# Mutating a minibinder against a Bacteroides lipocalin-like protein

An acidic β-sheet poses a chemical problem: its carboxylates are well solvated, and a binder that covers them must make up for the water it displaces. On this target, a lipocalin-like domain-containing protein from Bacteroides, glutamates and aspartates lie among tyrosines, so charged and aromatic surfaces must be matched side by side. All structures and binding outcomes here come from computational prediction, not measurement.

Target sequence: MKTIWKATVCIVAVLLSFSIYSCGDDDDDAVGSRDLLLGTWNGVYYLSQEWEDGEKVSDSKEDFVNGTNRYSIEFKEDGTYVEKDVYNSSGSTNYYHGTWSYSGNKLTLIDTEEDNYTEVWIVTTMTENELVYELREKEKEDGTTYEYYEQHAFTR

Starting binder, 88 residues: MEELESESIPLSVSIYSKNGKLLREASGIAIIPLNPDEIIIVVPYRGGRRLRVRYYLETDAQEFFSPNGRKVLVKKIDENTFHVYLRR

In silico complex, binder last:
């Protein structure tokens, strides 16, 4: 009964990081579509690179196919997601939940269990069987410039 | 590039939300460079992601960075035990 406006405001706030809501139909050059994202994607790899003042200080890759750990994400039609981490070395499994939206080439993930922590990923590949998205961040802290690059690759 | 010799030791790391809720316990490593003023803490925490934090031994840890630009607060509990608070 109450709080319908709260949900509407949250949706509008997420859309404000977006250029105008334009139904470009099927003729835009967006990568993939919302419907193609639906379902479970199995992680193939995750990689990240980090720089401090332009000098690379980290370059790492996690292999989910040949390594010991597994990762997946499920995008549900109701706009929720579930991430699953399987740590075979410890025998533990962790789940993370949130909401997602997709427009153009931008995948927005909001972790509703972690104070709505929000990430905007750029989808570079989306087919029926392949999904790749990446994230770049740049931050300046106490005179040091930090740069980050991350990429997730999935298959199904 | 010639790498400086370094040691690594295993760490116990507890990862907390910004509100202090324990999210999970993890195993990490500390990379100890030849310069004893700092260590580098590396802990996997989510989906292949790793926290990589430069921790200065003479102060409370207040390094705020992560693979995705997320701010973190790191506290040393003992020689091999750290708490990480996700600040954003």
């Amino acid at each position: 009964m109450k709080t319908i406006w709260k949900a509407t405001v949250c949706i509008v706030a997420v859309l404000l990081s977006f250029s105008i809501y334009s139904c470009g139909d099927d003729d835009d050059d967006a990568v993939g579509s919302r419907d193609l994202l639906l379902g479970t994607w199995n992680g193939v790899y995750y990689l990240s690179q980090e720089w401090e003042d332009g000098e690379k200080v980290s370059d790492s890759k996690e292999d989910f196919v040949n390594g010991t750990n597994r990762y997946s994400i499920e995008f549900k039609e109701d706009g929720t997601y579930v991430e699953k981490d399987v740590y075979n070395s410890s025998g533990s499994t962790n789940y993370y939940h949130g909401t997602w939206s997709y427009s153009g080439n931008k995948l927005t993930l909001i972790d509703t269990e972690e104070d709505n922590y929000t990430e905007v990923w750029i989808v570079t590949t989306m087919t029926e069987n392949e999904l790749v998205y990446e994230l770049r961040e740049k931050e300046k802290e106490d005179g040091t410039t930090y740069e980050y690059y991350e990429q997730h690759a999935f298959t199904r | 590039m010639e790498e400086l010799e370094s040691e690594s030791i295993p760490l116990s790391v507890s990862i907390y939300s910004k509100n202090g809720k324990l999210l999970r316990e993890a195993s990490g490593i500390a990379i100890i460079p030849l310069n004893p003023d700092e260590i580098i803490i590396v802990v996997p925490y989510r989906g292949g992601r790793r926290l990589r934090v430069r921790y200065y031994l003479e102060t409370d840890a207040q390094e705020f960075f992560s693979p995705n630009g997320r701010k973190v607060l790191v506290k040393k509990i003992d020689e091999n035990t750290f708490h990480v608070y996700l600040r954003r």

Every mutation is in the binder. Each mutant is built from and compared with the reference, the best design so far.

## E63K+P67R

Binder Glu63 has no steady contact, and Pro67 grazes target Glu50 and Tyr148. Predicted binding is about the same, so the reference stays. Arg67 forms salt bridges with target Glu119 and Glu150, while Lys63 brushes target Tyr146. Binder Arg49 already pairs with those glutamates in the reference, so a second cation may add little.

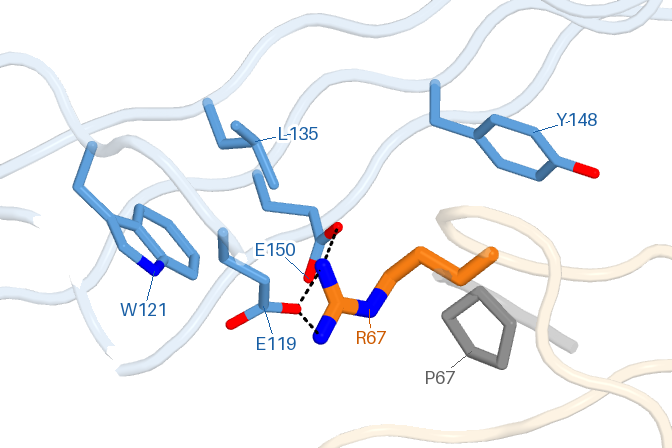
P67R near target Glu119, Tyr148 and Glu150, with the old binder laid onto the new pose; the old side chain is gray, the new one orange and target residues blue. Throughout, dashed lines are the polar contacts of just the one model drawn; a bond that most other predictions lack is treated as absent in the text.

## R49F

Binder Arg49 rests against target Tyr46 and Trp121 and pairs with Glu119 and Glu150. The mutant scores above the reference and replaces it. Phe49 keeps only the contact with target Tyr46, and the binder settles slightly differently. An aromatic partner may suit that tyrosine well enough to outweigh two lost salt bridges.

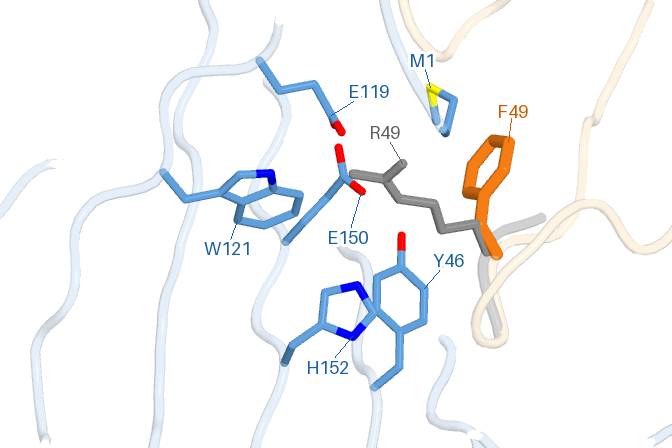
R49F beside target Tyr46, Glu119, Trp121 and Glu150.

## S17N

Binder Ser17, in a loop, lightly touches target Asp115. The mutant scores far below the reference and is dropped. It has no reliably modelled placement on the target, so contacts cannot explain the loss.

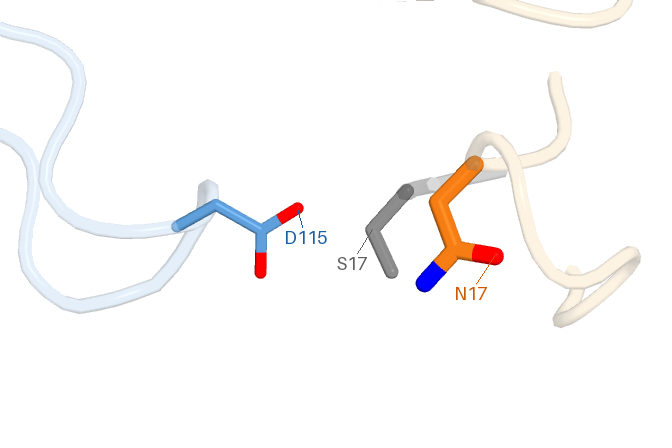
S17N near target Asp115.

## R46K+N68K

Binder Arg46 pairs with target Glu83 and Asp111 and lies against Tyr96; Asn68 skims target Ser48, Glu50 and Tyr148. Predicted binding is stronger, and both mutations carry forward. Lys46 keeps both salt bridges. Lys68 meets target Tyr148 and pairs with Glu119 and Glu150, the acids that R49F left behind. Giving them a partner again plausibly helps, though neither mutation is tested alone.

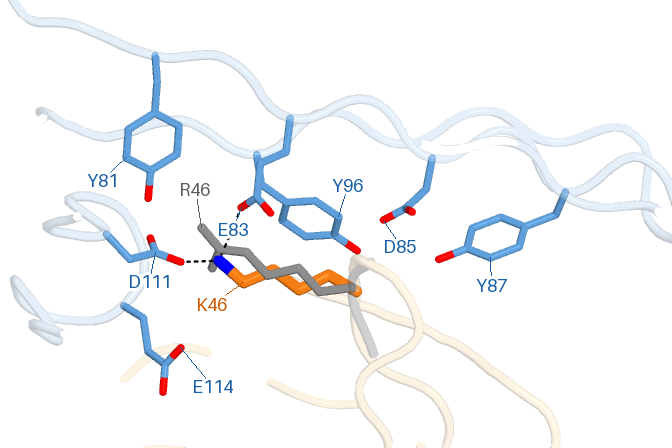
R46K among target Glu83, Asp85, Tyr96 and Asp111.

## F65R

Binder Phe65 leans on target Glu141. Predicted binding turns out much weaker, and the reference holds. Arg65 gains salt bridges with target Glu139 and Glu141 and contacts Tyr146, but the binder moves, breaking its Lys21 pairing with target Glu113 and its Arg54 pairing with target Glu52. In this background, the distant losses may outweigh the local gain.

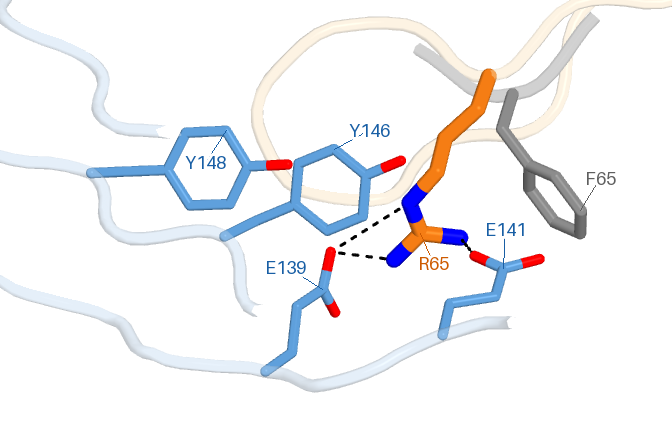
F65R near target Glu139, Glu141 and Tyr146, with the old binder laid onto the new pose.

## L23D+Y45W

Binder Leu23 contacts target Glu113. Binder Tyr45 sits against target Tyr96 and Glu114, hydrogen-bonds to Glu114 and makes a backbone hydrogen bond with Tyr87. The pair scores far below the reference and is discarded. Trp45 retains only the backbone bond, and Asp23 hardly reaches target Tyr96. Either the missing hydroxyl or the added acid near an acidic loop could be responsible.

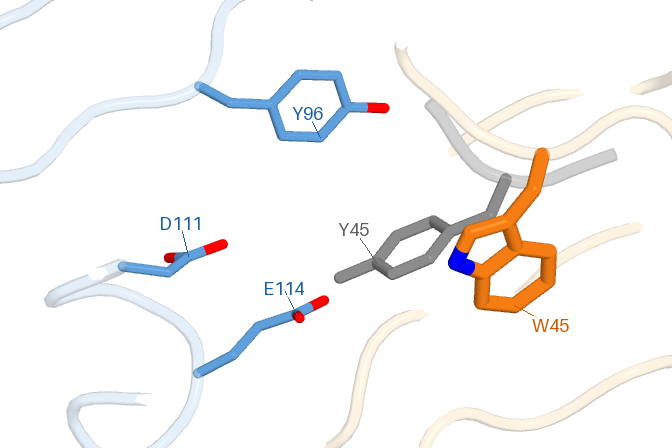
Y45W beside target Tyr96, Asp111 and Glu114.

## R24N+R88E

Binder Arg24 lies along target Tyr87 and hydrogen-bonds to it, while Arg88 contacts target Tyr117. Predicted binding is far weaker, so neither mutation is kept. Asn24 bonds to target Asn94 and Tyr96 instead, and Glu88 finds no lasting partner. Losing the Tyr87 contact and making the binder more negative are both plausible costs.

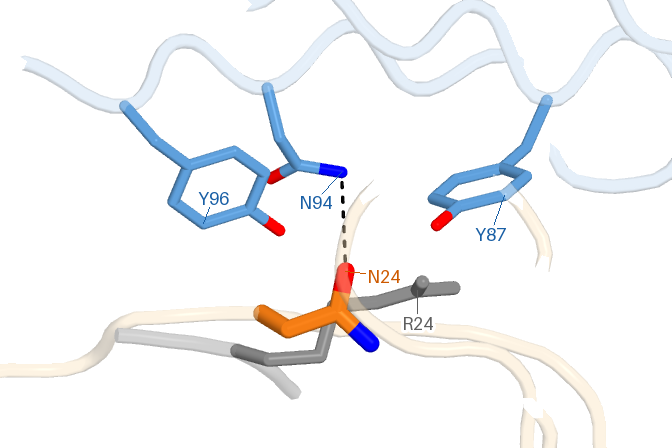
R24N near target Tyr87, Asn94 and Tyr96.

## S17N+F65R+P67S+R88G

Binder Ser17 just reaches target Glu113, while Phe65, Pro67 and Arg88 rest on target Glu141, Tyr148 and Tyr117, respectively. This mutant scores above the reference, and all four mutations carry forward. Asn17 hydrogen-bonds to the backbone of target Glu113, and Arg65 pairs with target Glu139 and Glu141, as binder Lys71 now does with Glu141. Ser67 and Gly88 make only faint contact.

S17N and F65R each fared badly alone in earlier references, so context evidently matters. Replacing the rigid proline or trimming the terminal arginine may let the new contacts coexist with old ones, but no single mutation can be credited.

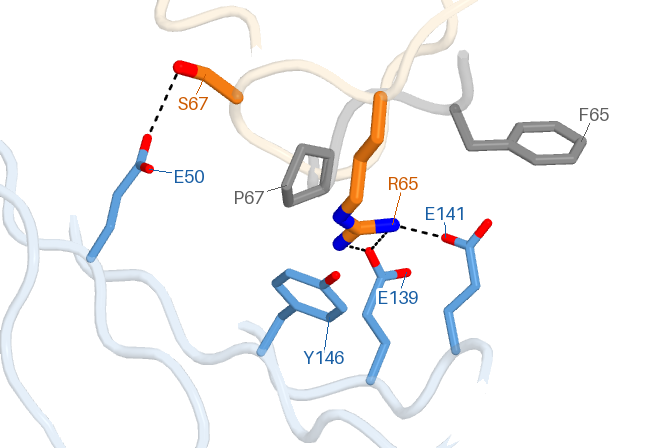
F65R and P67S near target Glu50, Glu139, Glu141 and Tyr146, with the old binder laid onto the new pose.

## Y45W

Binder Tyr45 still contacts target Tyr87, Tyr96 and Glu114. Made alone, the mutation leaves predicted binding much weaker and is set aside. Trp45 again keeps just the backbone bond with target Tyr87, and binder Lys18 and Lys21 lose their salt bridges to target Asp115 and Glu113. The larger indole probably cannot reproduce the fit of tyrosine's ring and hydroxyl.

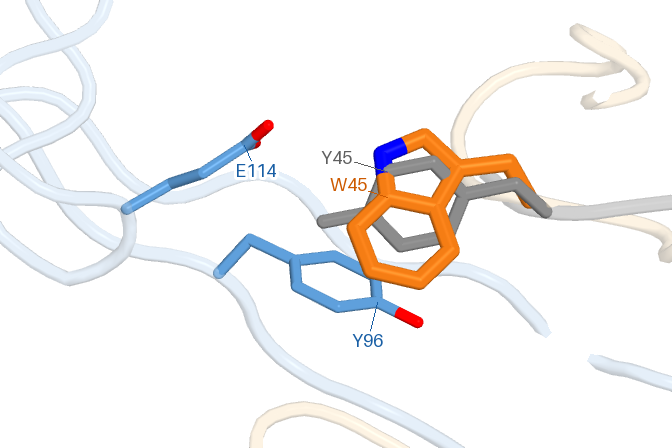
Y45W beside target Tyr96 and Glu114.

## M1Q+N17R+R50L+L86I

Binder Met1 has no stable contact, Asn17 bonds to the backbone of target Glu113, Arg50 grazes target Ser60 and Glu62, and Leu86 touches target Glu114. The combination scores well below the reference, which stands. Arg17 pairs with target Asp115, but binder Lys18 and Lys21 lose their salt bridges. Ile86 loosens its contact, and Gln1 and Leu50 engage nothing steadily. Arg17 may simply displace Lys18, although the four effects cannot be separated.

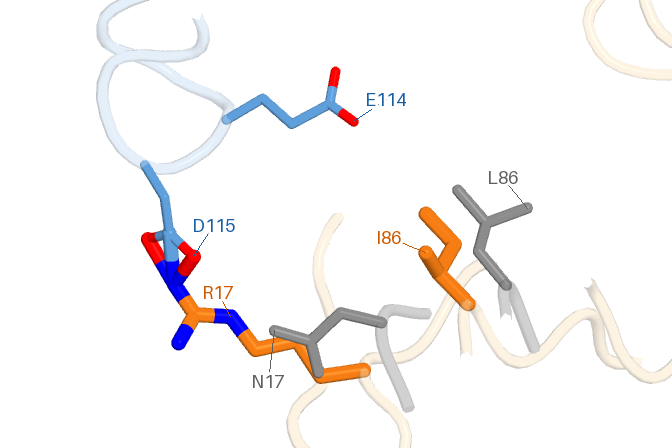
N17R and L86I near target Glu114 and Asp115, with the old binder laid onto the new pose.

## R24L

Binder Arg24 offers target Tyr87 both surface contact and a hydrogen bond. With leucine, predicted binding is far weaker, and arginine stays. Leu24 only skims that tyrosine, binder Tyr45 loses its backbone bond to it, and binder Phe49 leaves target Tyr46. Taken with the asparagine mutant, this suggests that the position needs both length and a hydrogen-bond donor.

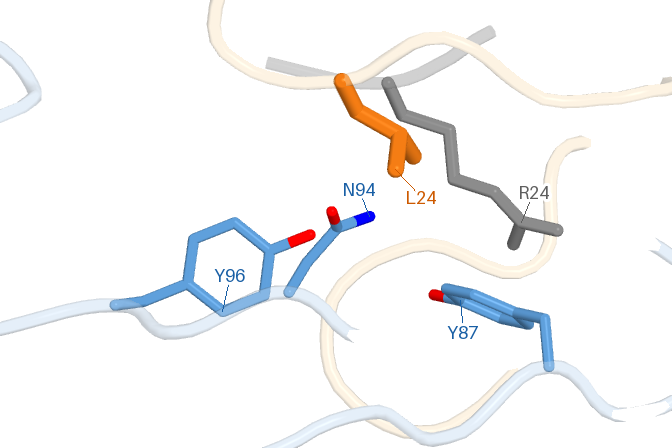
R24L near target Tyr87, Asn94 and Tyr96.

## F49Q+N80D

Binder Phe49 meets target Tyr46, while Asn80 has no regular partner. The mutant scores below the reference and is not kept. Gln49 still touches the tyrosine, and Asp80 stays unengaged. An amide may suit that ring less well than phenylalanine does, consistent with R49F, but the added negative charge could also contribute.

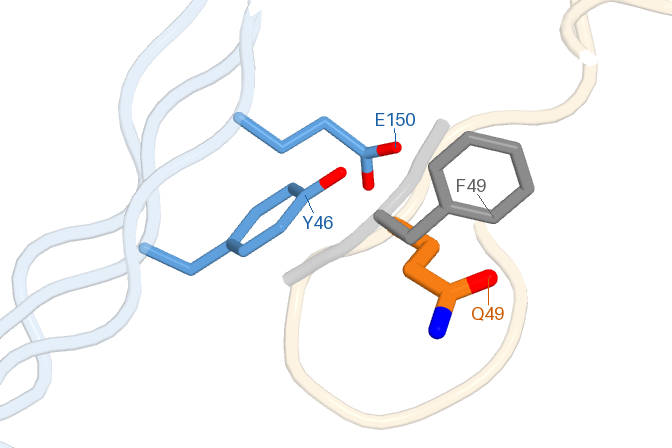
F49Q beside target Tyr46 and Glu150.

## Y55V

Binder Tyr55, in the fourth strand, makes no steady target contact. Predicted binding is nevertheless much weaker, leaving the reference unchanged. Val55 also stays clear of the target, but neighboring Arg54 loses target Glu52, and binder Lys21 loses target Glu113. The large ring may support the binder's own fold.

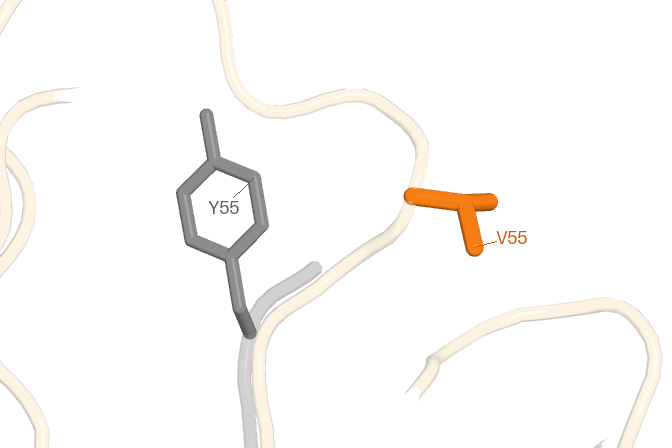
Y55V, with the old binder laid onto the new pose and no target residue close enough to draw.

## L11I+D60K

Neither binder Leu11, in the first strand, nor Asp60, in a loop, touches the target consistently. The result scores far below the reference and is discarded. The prediction cannot place this binder with confidence, and contacts offer no explanation. Added positive charge is evidently no guarantee of improvement.

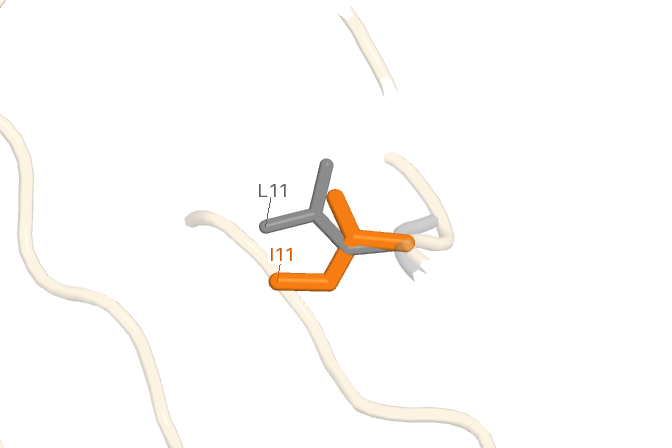
L11I, with the mutant laid onto the earlier design's pose and no target residue close enough to draw.

## E2N+L23I+Y45F+K68E

Binder Glu2 has no stable contact, Leu23 makes a backbone hydrogen bond with target Tyr96, Tyr45 bonds to target Tyr87 and Glu114, and Lys68 pairs with target Glu119 and Glu150. Predicted binding is far weaker, and the reference remains. The binder docks differently: Glu68 lands on target Ala13, Ile23 meets target Glu114, and Phe45 keeps only target Tyr96. Repulsion between Glu68 and the two glutamates is a likely cause, though the lost hydroxyl may matter too.

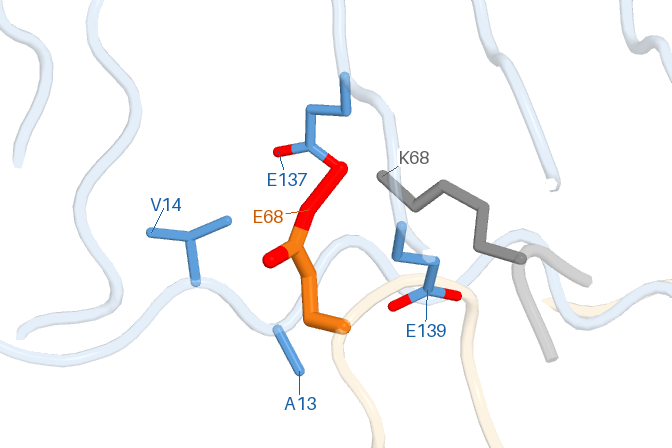
K68E near target Ala13, Val14, Glu137 and Glu139, with the old binder laid onto the new pose.

## A26I

Binder Ala26, in the second strand, has no persistent target contact. The mutant scores far below the reference and is dropped. Ile26 gains no partner, while binder Asn17, Lys18 and Lys21 lose their bonds to target Glu113 and Asp115. The extra bulk may distort the binder, an effect the contacts cannot confirm.

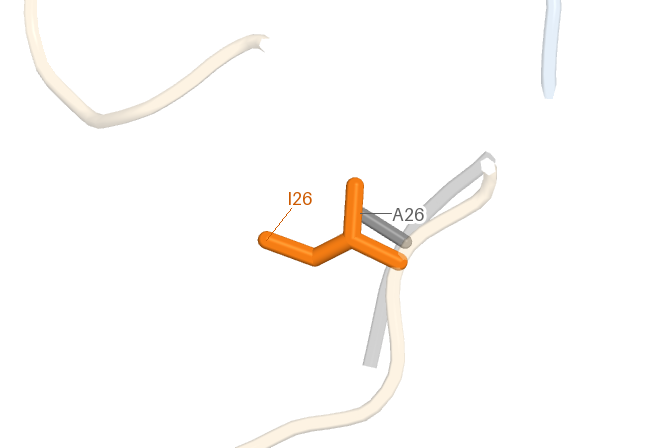
A26I, with the old binder laid onto the new pose and no target residue close enough to draw.

## What the predictions favor

The best design carries S17N+R46K+R49F+F65R+P67S+N68K+R88G. It scores far above the start, with a confidently predicted interface.

Final binder: MEELESESIPLSVSIYNKNGKLLREASGIAIIPLNPDEIIIVVPYKGGFRLRVRYYLETDAQEFRSSKGRKVLVKKIDENTFHVYLRG

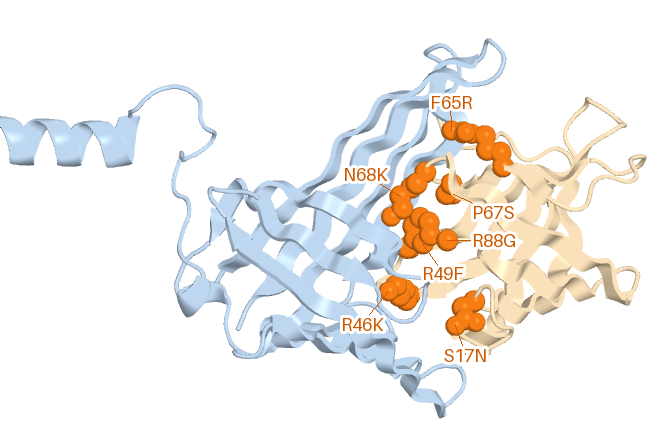
The final complex, with the target pale blue, the binder pale orange and side chains that differ from the start as orange spheres.

The predictions favor cations placed at distinct acidic patches: binder Lys46 at target Glu83 and Asp111, Lys68 at Glu119 and Glu150, Arg65 and Lys71 at Glu141, and Arg52 and Arg54 at Glu52. The target's Glu113–Asp115 loop is held by binder Asn17, Lys18, Lys21 and Arg70. Asn17 and Arg65 are favored only in combination with other mutations.

The target's tyrosines call for more specific partners: a long hydrogen-bond donor at binder position 24 for target Tyr87, a tyrosine at position 45 to span target Tyr96 and Glu114, and an aromatic ring at position 49 for target Tyr46.

The predictions argue against leucine at position 24, tryptophan at 45 and large size changes at 26 or 55, even though those two lie outside the interface. Added acids also look unfavorable, although each was tested alongside other mutations. A new salt bridge appears worthwhile mainly when the rest of the interface survives it.